The target is a DUF2383 domain-containing protein from Oscillospiraceae, and the sequence used here may be a single domain of it. Its binding site is mostly helical and rich in methionine, whose flexible, greasy side chain can mold itself around a partner.

Target sequence: MPEENTEILDEICKVCSMGQEAVNLLLPKVHDDQMRTQLFSQRKTYEQTGYKARQMLEENGEEPKNETGPMKKAMLWSGVQMNTLADSSAEHIAEMMVQGTGMGIISLQQCLNDMPKSSSNARTLAENLIRKEEQTIEQLKGML

The starting design was a 65-residue minibinder with three helices: MKVKDGFLFKYMIAHYIDDEDDLKNLFRILASVLKDYIKEVGDKDKEAVKRAKEILKFIEEILAN

Folding the sequences together gives this model.
Amino acid sequence: MPEENTEILDEICKVCSMGQEAVNLLLPKVHDDQMRTQLFSQRKTYEQTGYKARQMLEENGEEPKNETGPMKKAMLWSGVQMNTLADSSAEHIAEMMVQGTGMGIISLQQCLNDMPKSSSNARTLAENLIRKEEQTIEQLKGML
Amino acid sequence: MKVKDGFLFKYMIAHYIDDEDDLKNLFRILASVLKDYIKEVGDKDKEAVKRAKEILKFIEEILAN
């Protein structure tokens, strides 16, 4: 597998792993049914896309290198807890998710821009995830 | 304040930080922020202070390793 495809797939795994962790940390704080449904949907996207990226890496004898390690999980936990100390409203959680989803889009797009010769399969999976995250932001905007 | 409250989640750009020493420095900043928060809030909101102390203890355990 070309090194550029491996980098794109690693980035997808990283974004999906962090996204799943963020949703898992926020779900216990959500009491609004619409927001809960939104977070379930977003987590499912990360699970499915991350699984595909992992399978593509494994088909070529590789393992994800940039999945969320213990220190990054701890930082994410700390940030979520600190940001919800005074305000855990659905509107605030939607704002947090818009910001986190936007950072994921930036990370994926920067990776694609840096690797213009990457194969269509890995690139397509990343582009599909970006589109789903853009749709997620549109849905979250209605909940701000 | 939304912008100020969002600072800590934006600081969770930590998923883009791969260097362990840089991550530990971020934890030290968060611990400092929590200590100031606990001092500033004090008895005005005992539940928030309790939660802030729990986060601080977690961070201090991370930094001790």

At the outset, the binder's second and third helices lay along the target stretch from M71 to L85, while its first helix reached target M18 and M103. Every structure and outcome below was predicted by computer, and none was measured. Each variant was compared with its parent, the best design up to that point. Substitution positions always refer to the binder.

## Variant 1: position 12

Changing M to Q at position 12 left the modelled interaction about the same. The methionine, in the first helix, had no consistent contact. Glutamine hydrogen-bonded to the backbone of target M96 and rested against target Q99 and M103. These additions brought no clear benefit, perhaps because a polar group must give up water to bond with a protein. The parent was retained.

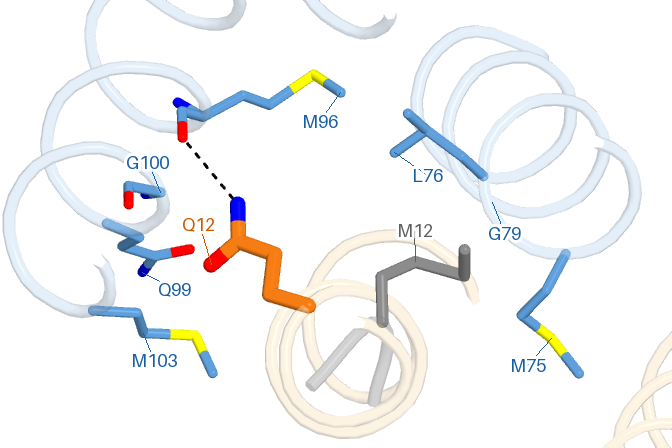
M to Q at position 12 near target M96, Q99 and M103, with the old side chain in gray, the new one in orange and target residues in blue. These views use one predicted model apiece and draw its polar contacts as dashes; the discussion ignores those that don't recur across predictions.

## Variant 2: positions 9, 15 and 51

F to I at position 9, H to K at position 15 and R to I at position 51 were together computed to be strongly unfavorable. In the parent, binder F9 had grazed the target around M103, and H15 had lain against target K14 and M18. Binder R51, in the third helix, had both packed and hydrogen-bonded at target L85. A lysine near target K14 might be repelled, but the variant could not be placed reliably, so the cause remained open. It was dropped.

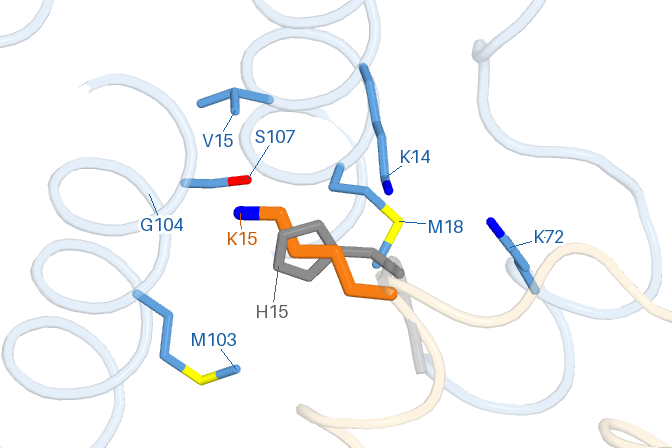
H to K at position 15, with target K14, M18, K72 and M103.

## Variant 3: position 30

With L to M at position 30, the design was expected to be a stronger binder. Leucine in the second helix had sat against target M75 and M82. Methionine kept both and also reached target S78 between them. Its longer, unbranched chain probably fitted this surface more closely while staying nonpolar. This variant became the parent.

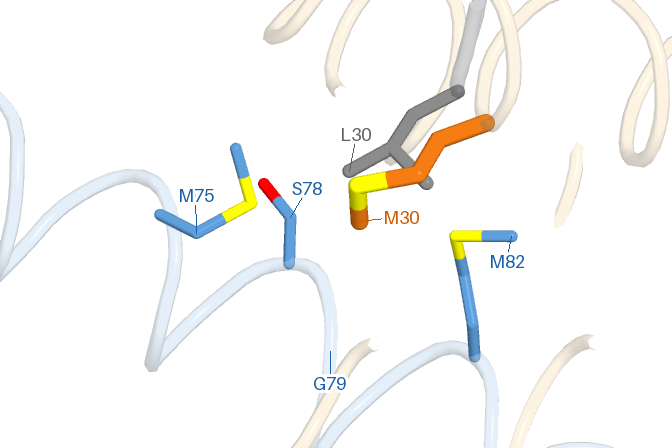
L to M at position 30, beside target M75, S78 and M82.

## Variant 4: positions 3 and 15

The modelled interaction got stronger with V to P at position 3 and H to L at position 15. Leucine kept the histidine's contacts with target M18 and L76 and its backbone hydrogen bond to target K72. It also picked up target M75, which binder A14 released. Proline made no lasting contact, where valine had brushed target M82. Leucine plausibly suited these greasy neighbors, though proline could have helped by shaping the start of the helix. Both were carried forward.

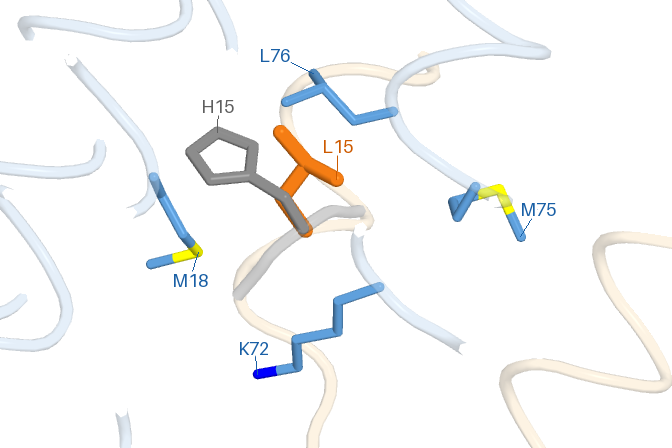
H to L at position 15, among target M18, K72, M75 and L76.

## Variant 5: positions 10 and 48

Pairing K to A at position 10 with A to Y at position 48 was computed to be favorable. Alanine settled against target M75, where lysine had made no stable contact. In the third helix, tyrosine covered target L85 and A86, extending alanine's faint touch on L85.

The binder also shifted on the target. Its P3 and K4 formed backbone hydrogen bonds to target N83, while its L15 lost the bond to target K72. A small residue at position 10 may have let the first helix seat differently, but the two substitutions were not tested apart. Both were kept.

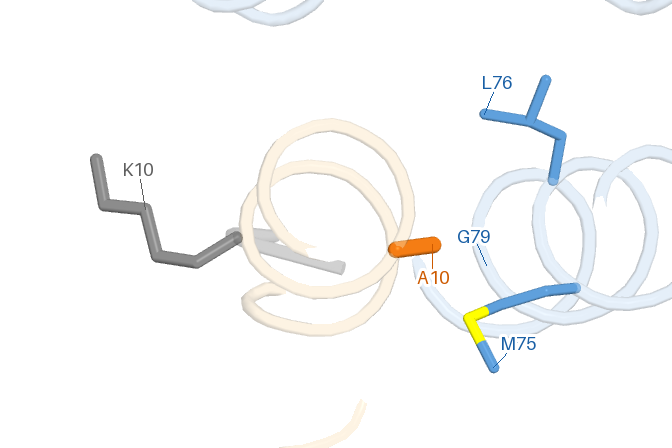
K to A at position 10 near target M75, L76 and G79, with the old binder laid onto the new pose.

## Variant 6: positions 4, 15 and 51

A much weaker binder was expected from K to Y at position 4, L to R at position 15 and R to H at position 51. Tyrosine touched target N83 without the earlier backbone bond, and histidine scarcely reached target L85. Arginine bonded to the backbone of target G100 but gave up leucine's packing on target K14 and M103. Binder P3 and F7 also lost backbone bonds. A charge among methionines and a loosened first helix could both have contributed. The parent stayed.

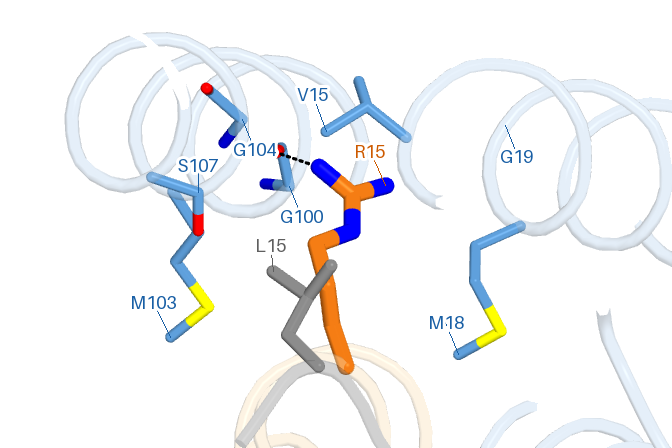
L to R at position 15, with target M18, G100 and M103.

## Variant 7: positions 20 and 37

E to G at position 20 and Y to L at position 37 were computed to be roughly neutral. These second-helix residues had touched target M71 and L85, respectively, and neither smaller replacement held on. Binder F7 lost some contacts too. Other binder residues also covered M71 and L85, which may explain the tolerance. Neither substitution was adopted.

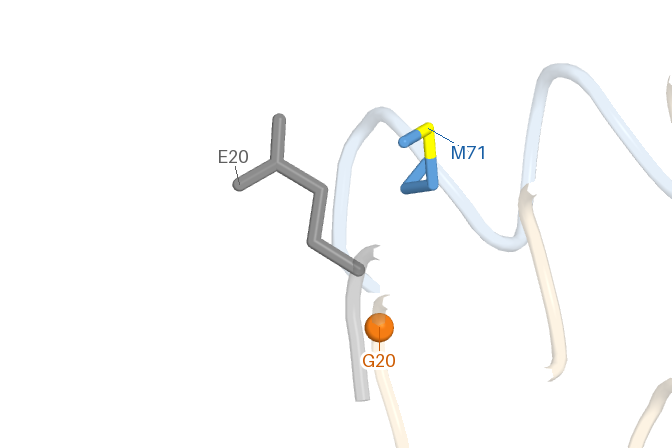
E to G at position 20, next to target M71.

## Variant 8: positions 8 and 47

L to A at position 8, along with E to K at position 47, made the modelled interaction stronger. Leucine had packed against target Q99 and M103, which alanine only skimmed. Position 47 had no regular contact with either charge, and binder I55 lost touch with target L85. The contacts did not explain the gain. Both substitutions entered the parent.

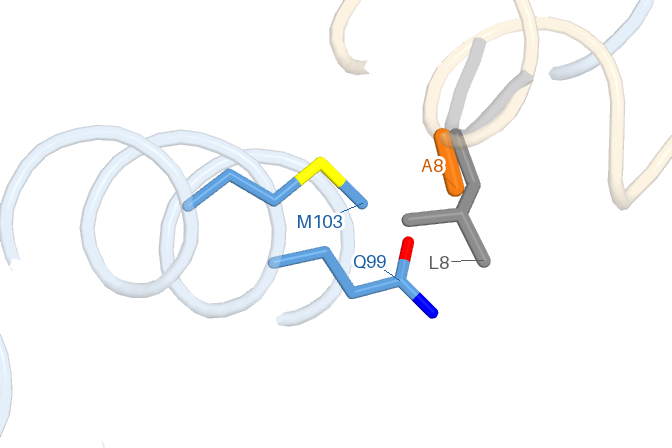
L to A at position 8, facing target Q99 and M103.

## Variant 9: positions 1, 11 and 14

Combining M to H at position 1, Y to H at position 11 and A to L at position 14 was computed to be highly unfavorable. Binder Y11 had spanned target M18, A22, L76, G100 and M103, whereas histidine met only target M96. Binder A14 had nestled against target M18 and K72, with a backbone bond to K72, but leucine hardly reached that lysine. Position 1 lost a marginal contact, and binder P3 and K4 let go of target N83. The first helix may have needed a large ring at 11, a small residue at 14, or both. The variant was discarded.

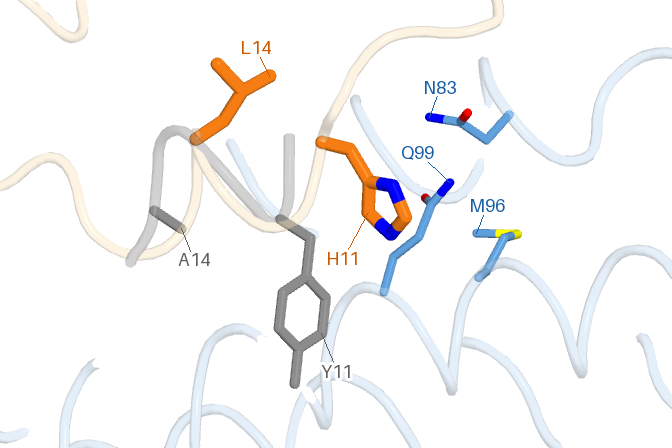
Y to H at position 11 and A to L at position 14, with target N83, M96 and Q99 and the old binder laid onto the new pose.

## Variant 10: position 13

The substitution of I to V at position 13 gave what was expected to be a stronger binder. Both side chains rested on target M75. Elsewhere, binder I55 gained target S78 and binder K24 lost target M71. Removing one methyl group may have eased a tight fit, though the contacts offered little evidence. Valine was carried forward.

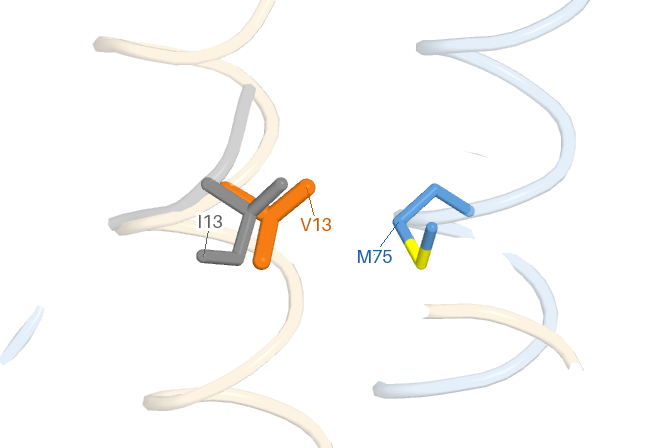
I to V at position 13, against target M75.

## Variant 11: positions 6, 15 and 55

The modelled interaction got weaker with G to S at position 6, L to I at position 15 and I to Q at position 55. Serine added contacts with target G79 and M82, but neighboring binder F7 lost its backbone bonds to target G79 and N83. Isoleucine at 15 kept target M18 and M103 without packing on K14. Glutamine bonded to the backbone of target Q81 and left S78. Possibly even a serine crowded the close approach that glycine allowed, though no substitution could be singled out. The parent was unchanged.

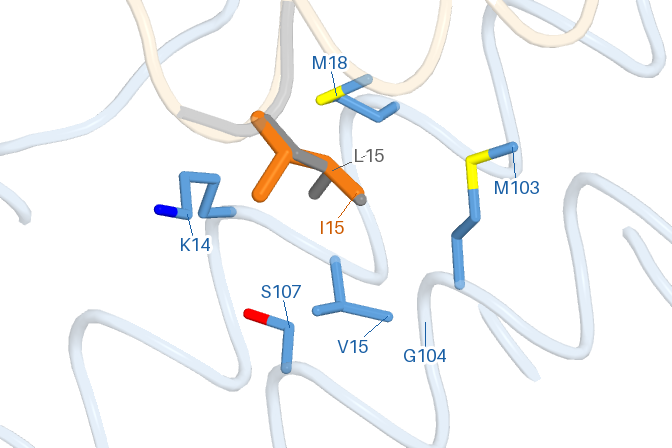
L to I at position 15, near target K14, M18 and M103.

## Variant 12: positions 26, 48 and 55

L to A at position 26, Y to A at position 48 and I to T at position 55 were jointly computed to be favorable. Alanine at 26 packed on target M75, which leucine had only grazed. Alanine at 48 kept target L85 but not A86, and threonine kept target S78 and Q81 but not M82. Binder P3 and A52 gained target L85, and binder K24 regained M71. Smaller side chains may have let the helices sit closer, and the tyrosine from variant 5 appeared dispensable here. All three were kept.

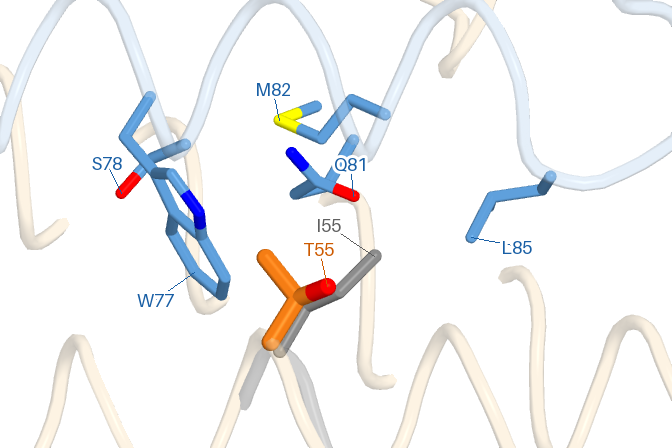
I to T at position 55, with target S78, Q81 and M82.

## Variant 13: positions 11 and 24

With Y to D at position 11 and K to R at position 24, the modelled interaction became far weaker. Aspartate abandoned the tyrosine's patch of target M18, L76, G100 and M103, and only brushed target G79 and N83. Arginine lost target M71, the binder shifted, and its P3 came away. As in variant 9, losing the large ring was a likely cause, and a charge would be costly to bury in that patch. The variant was set aside.

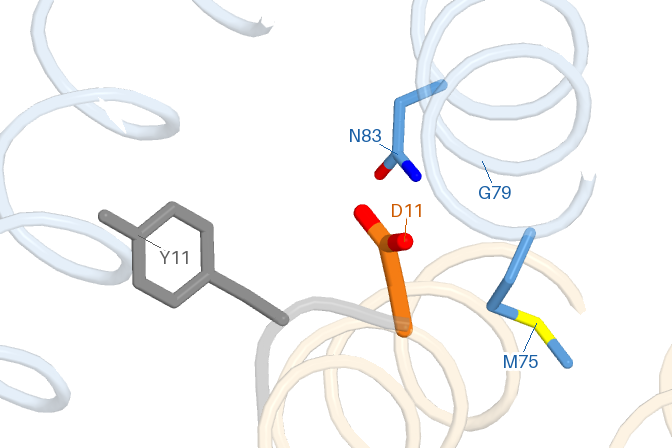
Y to D at position 11 near target M75, G79 and N83, with the old binder laid onto the new pose.

## Variant 14: positions 3 and 17

Little change in binding was expected from P to V at position 3 and I to V at position 17. Like proline, valine at 3 packed on target M82 and L85 and bonded to N83. Position 17, in the loop after the first helix, kept its bond to target K72. These bonds used the binder's backbone, which probably made similar side chains interchangeable. The parent remained.

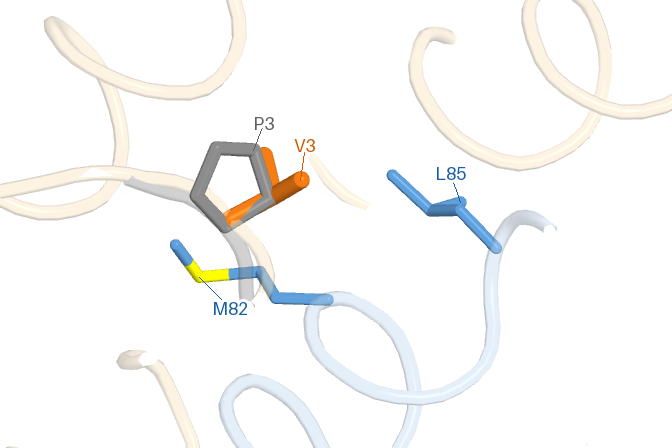
P to V at position 3, beside target M82 and L85.

## Variant 15: positions 7, 18 and 58

F to M at position 7, D to R at position 18 and F to I at position 58 were computed to be unfavorable. Methionine preserved the phenylalanine's contacts, including target A22, V80 and M96. In the loop, aspartate's salt bridge with target K72 gave way to an arginine close to the similarly charged target K14. Isoleucine in the third helix held target W77 but lost A74. The charge reversal was the most obvious suspect, although losing either ring could have mattered. None was kept.

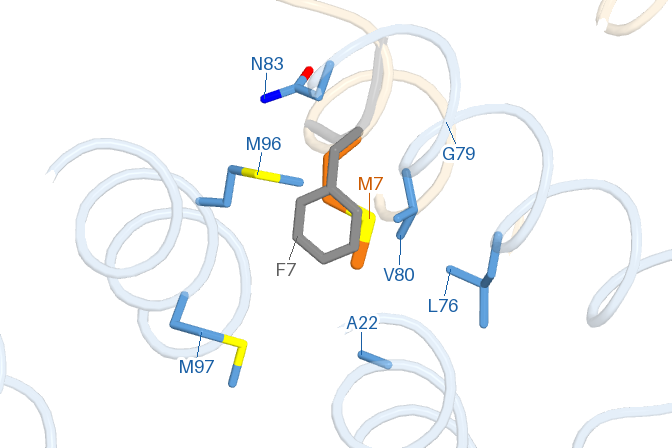
F to M at position 7, among target A22, G79, V80, N83 and M96.

## Variant 16: positions 20 and 51

The modelled interaction was essentially unchanged by E to D at position 20 and R to Y at position 51. The shorter aspartate only just reached target M71. Tyrosine lost arginine's hydrogen bond and most of its packing at target L85. This suggested that binder R51 was not essential, and that its loss may not account for variants 2 and 6. The parent was kept.

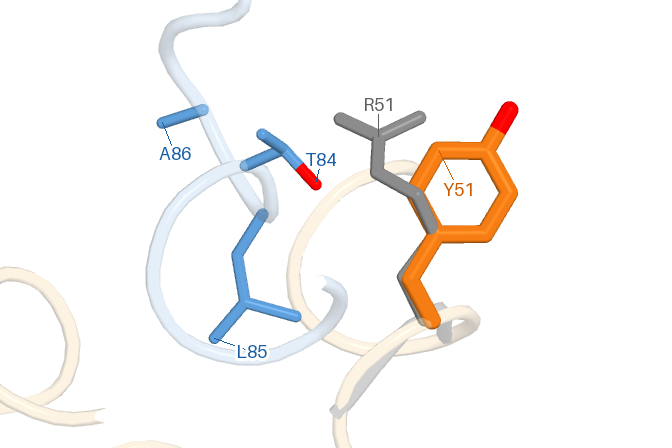
R to Y at position 51, by target T84, L85 and A86.

## What this target wants

The best design overall was variant 12, expected to be a much stronger binder than the starting design, with a confidently predicted interface.

Final sequence: MKPKDGFAFAYMVALYIDDEDDLKNAFRIMASVLKDYIKEVGDKDKKAVKRAKETLKFIEEILAN

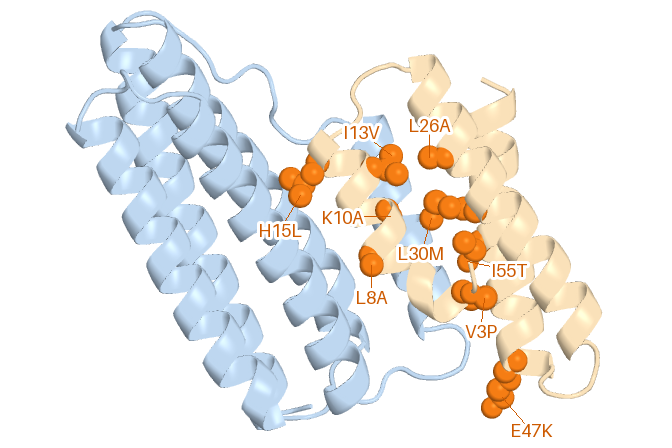
The final complex, with the target in pale blue, the binder in pale orange and side chains that differ from the start as orange spheres.

The predictions favored a close, mostly nonpolar fit. In the binder's first helix, that meant Y11 across target M18, L76, G100 and M103, L15 on target M18 and M103, and F7 against target A22, V80 and M96. Small residues at binder positions 6, 10, 13 and 14 accompanied a pose with backbone hydrogen bonds to target G79, N83 and K72. An acidic binder D18 complemented that lysine.

In the second helix, binder F27 covered target M71, A74 and M75, and methionine was favored over leucine at position 30. In the third, binder F58 lay on target A74 and W77. Smaller residues at 26, 48 and 55 were favored as a group, while positions 3, 12, 17, 20, 37 and 51 each tolerated some change.

The predictions disfavored variants with a smaller polar residue at 11, a positive charge at 15 or 18, or added bulk at 6 or 14, though each came bundled with other substitutions. Extra contacts alone did not reliably improve predicted binding, and several favorable steps made side chains smaller.